# Substitutions in a minibinder against a Hydroidolina glutaredoxin domain-containing protein

The target was a glutaredoxin domain-containing protein from Hydroidolina, or possibly one domain of it.

Target sequence: MGNTLTNTSTSSTHIDEKINTNCIVVYSTTVCGFCTKAKRLMDEMGLQYSVVEIDRLSPSEGGVVSRSLTEKTNMRTVPQIFINGNLIGGYSELIALQRTGNLLRRVAECDVNCSK

Starting minibinder: QTEEEVQDKLDRFIANTRLYLENGLILGADPSDPDGRAQEEFFDYMTEYAERILRRTGNPKARELLRLLAEARRRQ

Backbone model:
Amino acid sequence: MGNTLTNTSTSSTHIDEKINTNCIVVYSTTVCGFCTKAKRLMDEMGLQYSVVEIDRLSPSEGGVVSRSLTEKTNMRTVPQIFINGNLIGGYSELIALQRTGNLLRRVAECDVNCSK
Amino acid sequence: QTEEEVQDKLDRFIANTRLYLENGLILGADPSDPDGRAQEEFFDYMTEYAERILRRTGNPKARELLRLLAEARRRQ
Repeated sequence: MGNTLTNTSTSSTHIDEKINTNCIVVYSTTVCGFCTKAKRLMDEMGLQYSVVEIDRLSPSEGGVVSRSLTEKTNMRTVPQIFINGNLIGGYSELIALQRTGNLLRRVAECDVNCSK
Repeated sequence: QTEEEVQDKLDRFIANTRLYLENGLILGADPSDPDGRAQEEFFDYMTEYAERILRRTGNPKARELLRLLAEARRRQ
């Protein structure tokens, strides 16, 4: 076997790919109350977002995503919300941005569609 | 609530509890929750749900979830 095998740590790279190709990305679980509140706010505002429901991934994949998120963000909580490739935080940070009018401003800075 | 919906909900609860136990994922610690009560309340909710399902049907996933929740509480 030659040394042509691709050595990949795909979880961290996969997160980076997702947050840089989607304006809004939400790392979530299907039963987390703050996750539900975040998604509901964005639905009410008519924003499109990409969601990763960690509890619907395979056990091994969910574990890798959870660890990779913690390493990248230093947060162990859900939701973890990214806009335009940048972590904004969880629900508290999302609602604060909305209340100050800064959420739509950040969304408007994205290179990809978020409002369609 | 159909039996399939119950199974799916139990599966999701088990998955969330294992994410906490095995990977440290925390389900509700947020600055808007200064007492950190959201995760405790969620564990209580899952316990109550699993106990209700176990009483009604004997569903073995409800029993498995209760074992995992007992382990999760010991780590708190």

Every structure and effect described here came from computational prediction rather than measurement.

## A29S

Let's begin in the binder's loop, where A29 only grazed target T77. With serine there, predicted binding was essentially unchanged. S29 lightly brushed target F34, T77 and V78, so the added hydroxyl apparently fitted without finding a partner. The starting design remained our template, the best design so far.

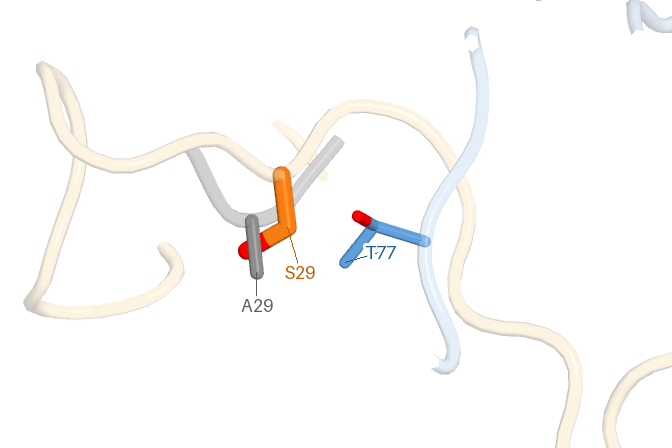
A29S near target T77, with the old side chain in gray, the new one in orange and the target's residues in blue. Throughout, dashed lines are the polar contacts of just the one model drawn; a bond that most other predictions lack is treated as absent in the text.

## I26S

Loop residue I26 rested against target R76 and T77, and made backbone hydrogen bonds with target R76 and V78. Substituting serine was predicted to be neutral, and the template stayed. The side-chain packing disappeared but the hydrogen bonds survived, suggesting that the isoleucine side chain contributed little.

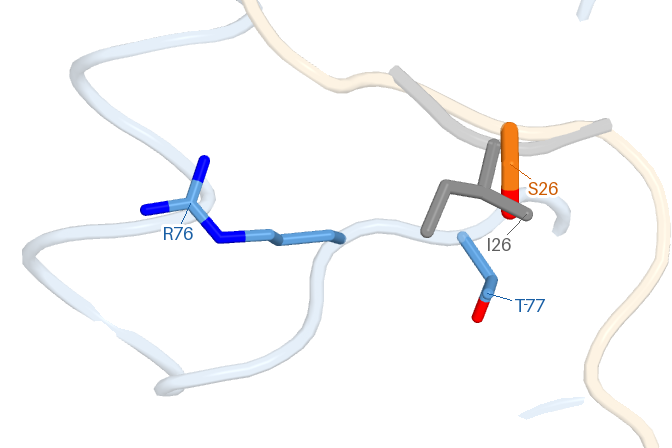
I26S beside target R76 and T77.

## F13W, E22F and A38K

In the binder's first helix, F13 lay against target V31, while E22 had no lasting partner. In the second, A38 skimmed target F34. This variant was predicted to bind more weakly and was set aside.

W13 still met V31, F22 made a backbone hydrogen bond to target R67, and K38 held no contact. Two hydrogen bonds vanished, from binder N23 to target R67 and from binder D30 to target S92. Those losses may have mattered, but we could not assign them to one substitution.

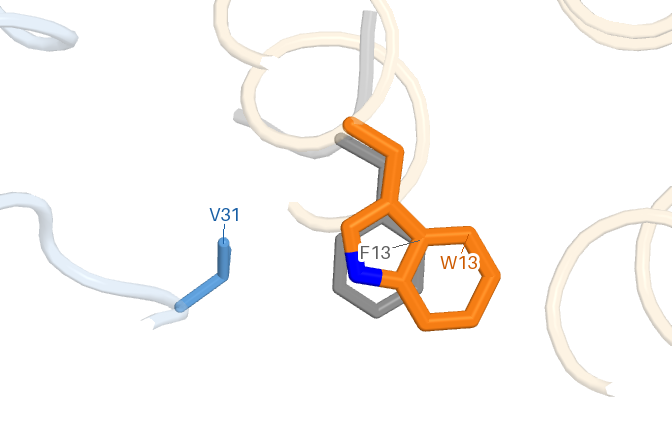
F13W next to target V31.

## D8E, L25I and I26F

Here, D8 in the first helix formed a salt bridge with target R56. In the loop, L25 touched target V78, and I26 touched target R76 and T77. Together, the substitutions were expected to reduce affinity, so we kept the template.

E8 preserved the bridge, I25 added target S66, and F26 kept the backbone bonds but let go of T77. Binder R12, L19 and N23 lost packing with target V31, G62 and G63, respectively. Perhaps the reshaped loop shifted the first helix.

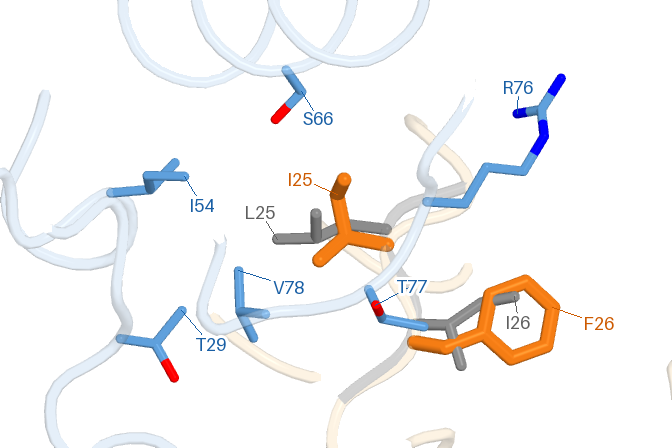
L25I and I26F among target T29, I54, S66, R76, T77 and V78.

## F13M, N23K and F42Y

Binder F13 and F42, one from each helix, both leaned on target V31. N23, late in the first helix, touched target G63 and hydrogen-bonded to target R67. Predicted binding was much weaker for this variant, which went no further.

Y42 stayed on V31, but M13 lost hold of it, as did binder R12. K23 touched target G63 and S66 without the bond to R67. Both uncovering a hydrophobic side chain and bringing lysine near arginine were plausible costs.

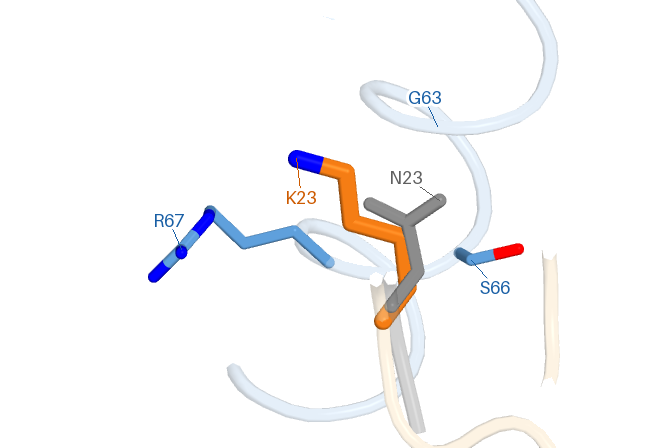
N23K with target G63, S66 and R67.

## F13W

Now consider tryptophan alone in place of F13, the helix residue against target V31. By the model, this variant was far less likely to bind, and the template stood.

W13 still touched V31, and binder N23 and L25 even gained packing with target R67 and I54. The contacts did not explain the drop, or why it exceeded that of the earlier combination containing F13W.

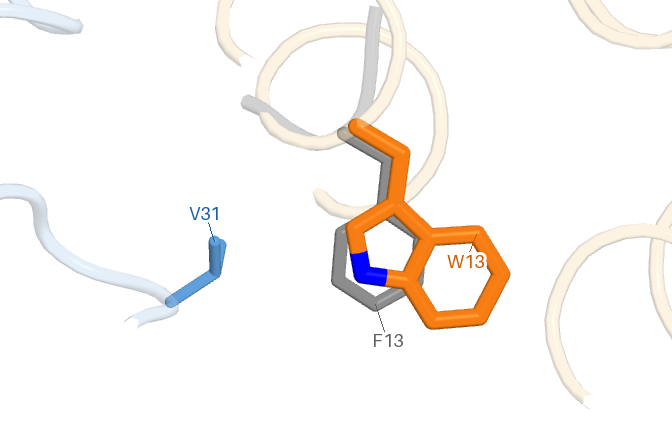
F13W against target V31.

## R12H

R12, in the first helix, lay along target T30 and V31, with its positive charge near target R56. Histidine here was predicted to be deleterious and was not kept. H12 contacted target D55 and R56 instead. Any relief of repulsion was probably outweighed by losing the long side chain's reach to T30 and V31.

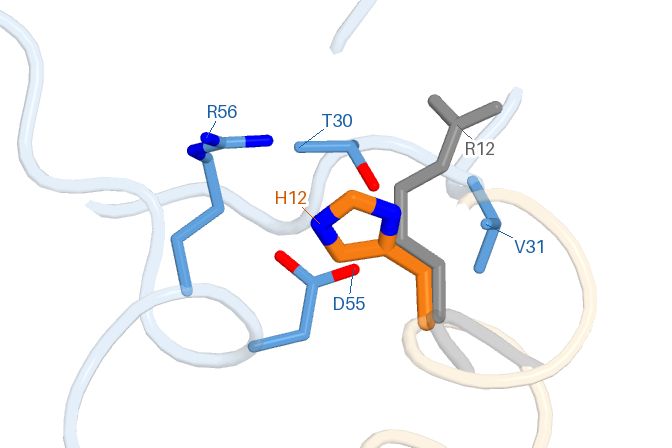
R12H among target T30, V31, D55 and R56.

## L27I

Back in the loop, L27 made only glancing contact with target T29 and V78. The isoleucine variant was predicted to bind more tightly and became the template. I27 settled against target C32. Moving the branch closer to the backbone may have given a better fit to that cysteine at the same size and hydrophobicity.

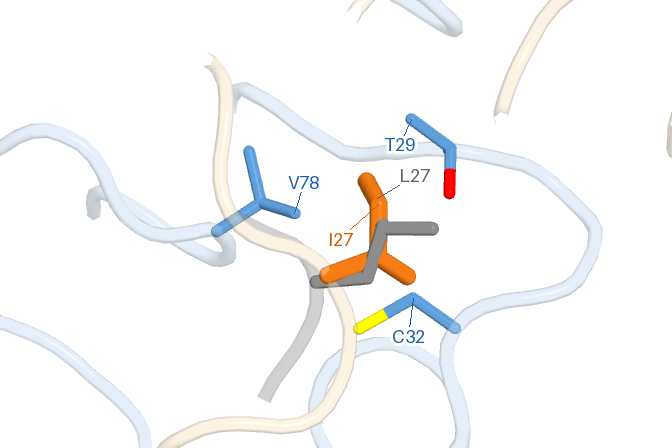
L27I near target T29, C32 and V78.

## I26W

In this template, loop residue I26 touched target R76 and T77 and shared a backbone hydrogen bond with R76. With tryptophan, predicted binding was weaker, so isoleucine stayed.

W26 kept those contacts and added a backbone bond with target V78. However, binder I27 left target C32, binder D30 lost its bond to the backbone of target S92, and binder A38 left target F34. The large ring seemed to unsettle the rest of the loop.

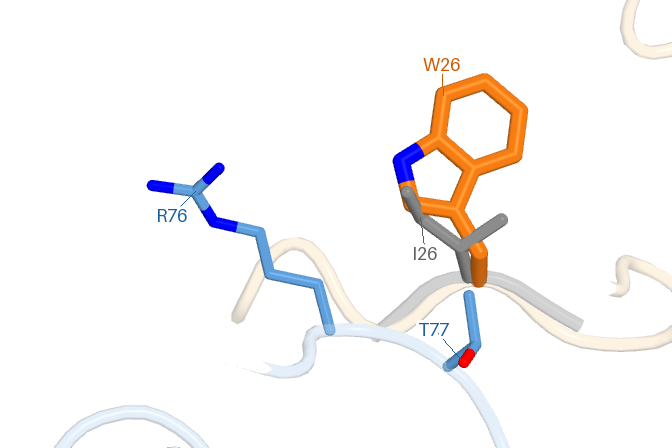
I26W beside target R76 and T77.

## N16S, L25M and S32G

N16, in the first helix, hydrogen-bonded to target T29 and D55 and also touched target V31. In the loop, L25 met target V78, and the backbone of S32 bonded to target S92. These substitutions were expected to reduce affinity sharply and were dropped.

M25 spread across target S66, R76, T77 and V78, but S16 and G32 lost their hydrogen bonds. Serine was probably too short to bridge T29 and D55, although this variant did not isolate that effect.

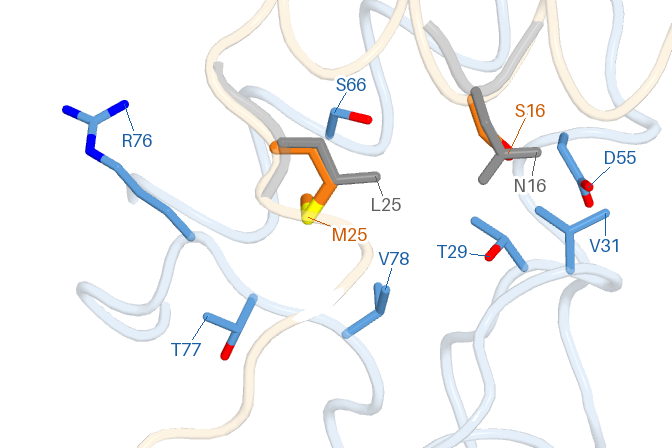
L25M and N16S with target T29, V31, D55, S66, R76, T77 and V78.

## L25W

What about tryptophan for L25, the loop residue against target V78? It was predicted to bind more weakly, leaving the template in place.

W25 reached target I54, S66, L69, R76, T77 and V78, and hydrogen-bonded to target T70 and the S66 backbone. Meanwhile, binder N16 and L19 lost packing with target D55, and L19 also left target G62. The ring likely made room for itself at the first helix's expense.

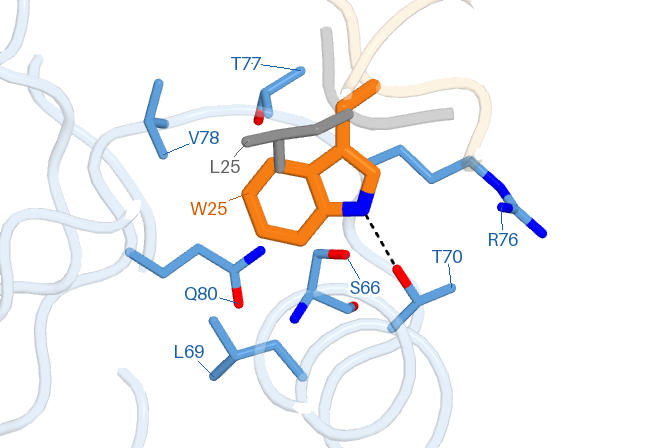
L25W among target S66, L69, T70, R76, T77, V78 and Q80.

## Q7E, I26P and G28D

Q7, in the first helix, had no consistent partner. In the loop, I26 contacted target R76 and T77, while G28 just brushed target C32 and F34. The combination was expected to enhance affinity, and all three substitutions joined L27I in the template.

E7 remained unengaged, and P26 touched T77 without the backbone bond to R76. D28 nestled against target C32, G33 and F34, hydrogen-bonding to the backbone of the last two. Those begin a target helix, where free amide groups welcome a carboxylate. That capping was an attractive explanation, as was stiffening by proline, but neither was tested alone.

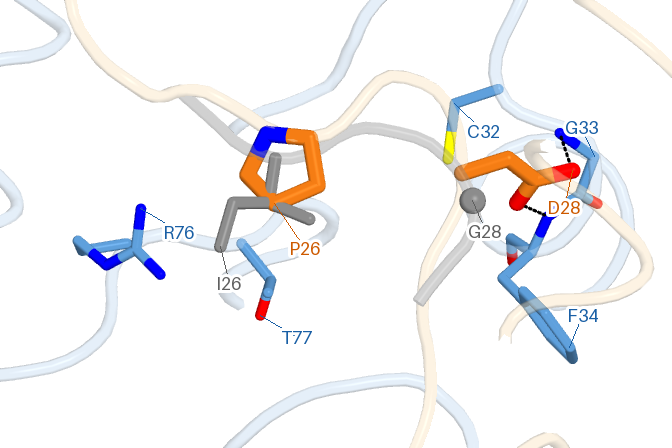
I26P and G28D with target C32, G33, F34, R76 and T77.

## L25M, A29G and S32G

All three positions lay in the loop. L25 now rested on target T77 and V78, A29 skimmed those residues and target F34, and S32 grazed target F34 and S92. Predicted binding was far weaker, and the variant was discarded.

M25 and G29 made only faint contacts, and G32 had no persistent ones. Binder N23 and G24 lost hydrogen bonds to target G63 and R76, and binder D28 slipped off target G33. Two added glycines may have loosened the loop.

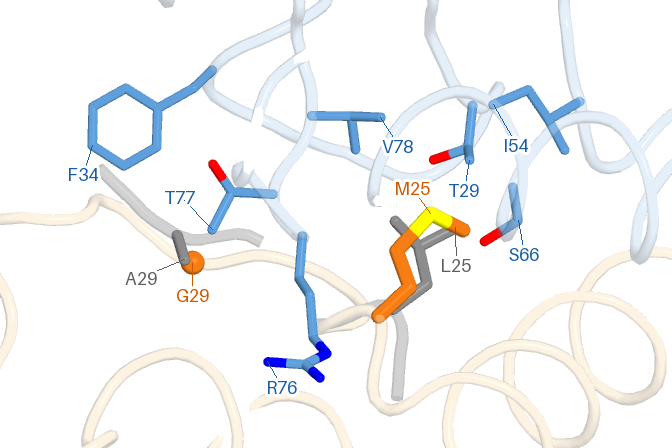
L25M and A29G among target T29, F34, I54, S66, R76, T77 and V78.

## L25M, A29G and P31A

Again the substitutions involved L25, against target T77 and V78, and the lightly engaged A29. The third replaced loop residue P31, which sat against target S92. This set was predicted to be neutral, and the template did not change.

All three new residues touched the target only lightly. Binder G24 again lost its bond to target R76, but binder N23 gained one to target R67. Comparison with the previous variant suggested that keeping S32, introducing A31, or both made the difference.

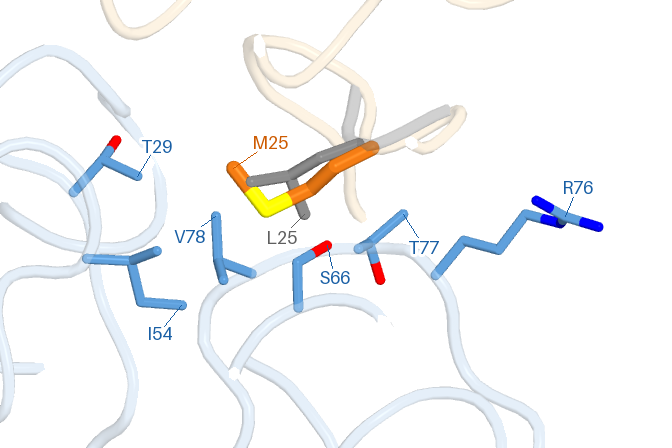
L25M near target T29, I54, S66, R76, T77 and V78.

## A29F, D33R and F42W

In the loop, A29 brushed target F34, T77 and V78, and D33 lay against F34. In the second helix, F42 met target V31. The model made this variant much less likely to bind, and it was not carried forward.

F29 engaged T77 and W42 retained V31, but R33 lost F34. Notice that binder D28 also lost its packing with target C32 and G33 and its bond to the F34 backbone. The added bulk may have dislodged that cap.

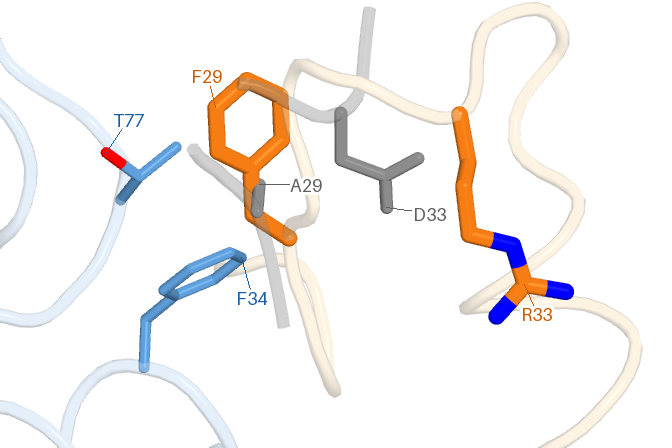
A29F and D33R near target F34 and T77.

## D8K, P31K and F42T

Binder D8 paired with target R56, loop residue P31 touched target S92, and F42 in the second helix touched target V31. Predicted binding hardly moved, so the template remained.

K8 gave up the salt bridge and T42 scarcely reached V31, while K31 kept S92 and formed a salt bridge with target E93. Either that gain offset the losses, or the lost contacts mattered little.

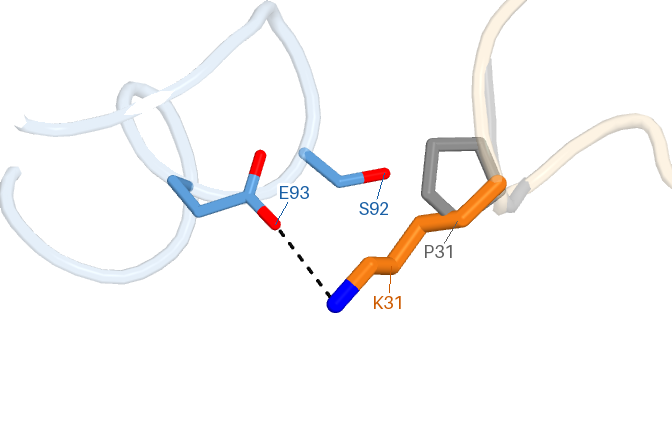
P31K beside target S92 and E93.

## A29G

Here glycine alone replaced A29, with its light loop contacts to target F34, T77 and V78. The substitution was predicted to be strongly deleterious and was not adopted.

G29 brushed the same residues, but binder N23 lost its bond to target G63, binder L25 left V78, and binder D28 left target G33. Alanine may have helped hold the loop's shape. Any such role depended on context, since A29G had been tolerated alongside L25M and P31A.

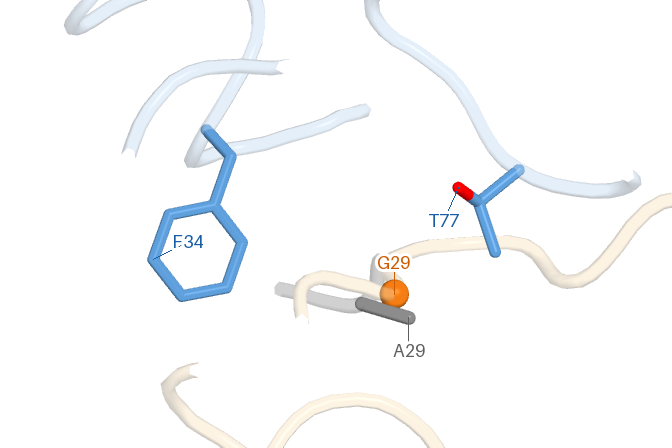
A29G near target F34 and T77.

## A29K

Lysine was also tried at A29, still only skimming target F34, T77 and V78. This variant was predicted to bind far more weakly, so alanine stayed.

K29 found no firmer contact. Binder L19 left target D55, and binder N23 traded its hydrogen bond to target G63 for one to target R67. A long, charged side chain may have been hard to accommodate here, though the contacts alone did not account for so large a drop.

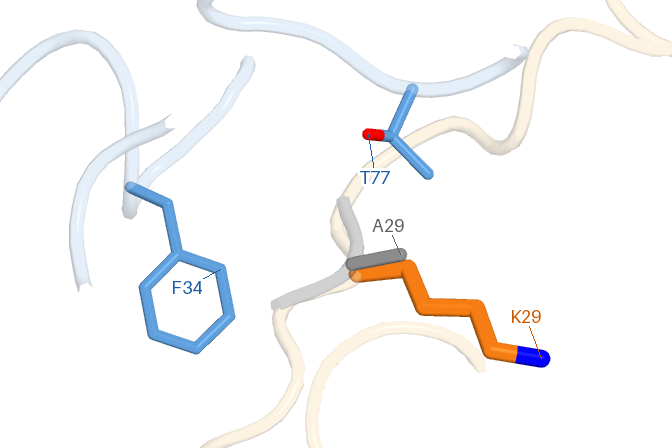
A29K near target F34 and T77.

## The overall best design

The best design carried Q7E, I26P, L27I and G28D. It was predicted to bind more tightly than the starting design, with a confidently modelled interface.

Final sequence: QTEEEVEDKLDRFIANTRLYLENGLPIDADPSDPDGRAQEEFFDYMTEYAERILRRTGNPKARELLRLLAEARRRQ

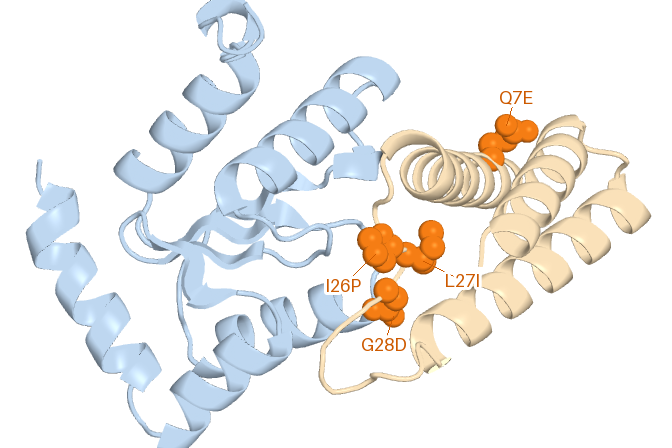
The whole final complex, with the target in pale blue, the binder in pale orange and the side chains that differ from the start as orange spheres.

## What this target wants from a binder

Along the binder's first helix, the predictions favored arginine over histidine at 12 and phenylalanine over tryptophan at 13, against target V31. The best design also kept N16 bridging target T29 and D55, L19 against target I54 and D55, and N23 bonded to target G63, though none was tested alone.

In the loop, they favored leucine at 25 against target T77 and V78, a compact residue at 26, and isoleucine at 27. Aspartate at 28, capping the target helix at G33 and F34, came as part of a favorable combination with proline at 26. Binder D30 supplied hydrogen bonds to target Y91 and S92. Position 29 suited a small side chain, alanine or, in the starting design, serine. Positions 8, 31 and 42 tolerated change, at least together.

The predictions argued against tryptophan at 13, 25 or 26, against lysine or a lone glycine substitution at 29, and, less directly, against glycine at 32. Above all, they favored keeping the helix and loop seated together over adding contacts at any one position.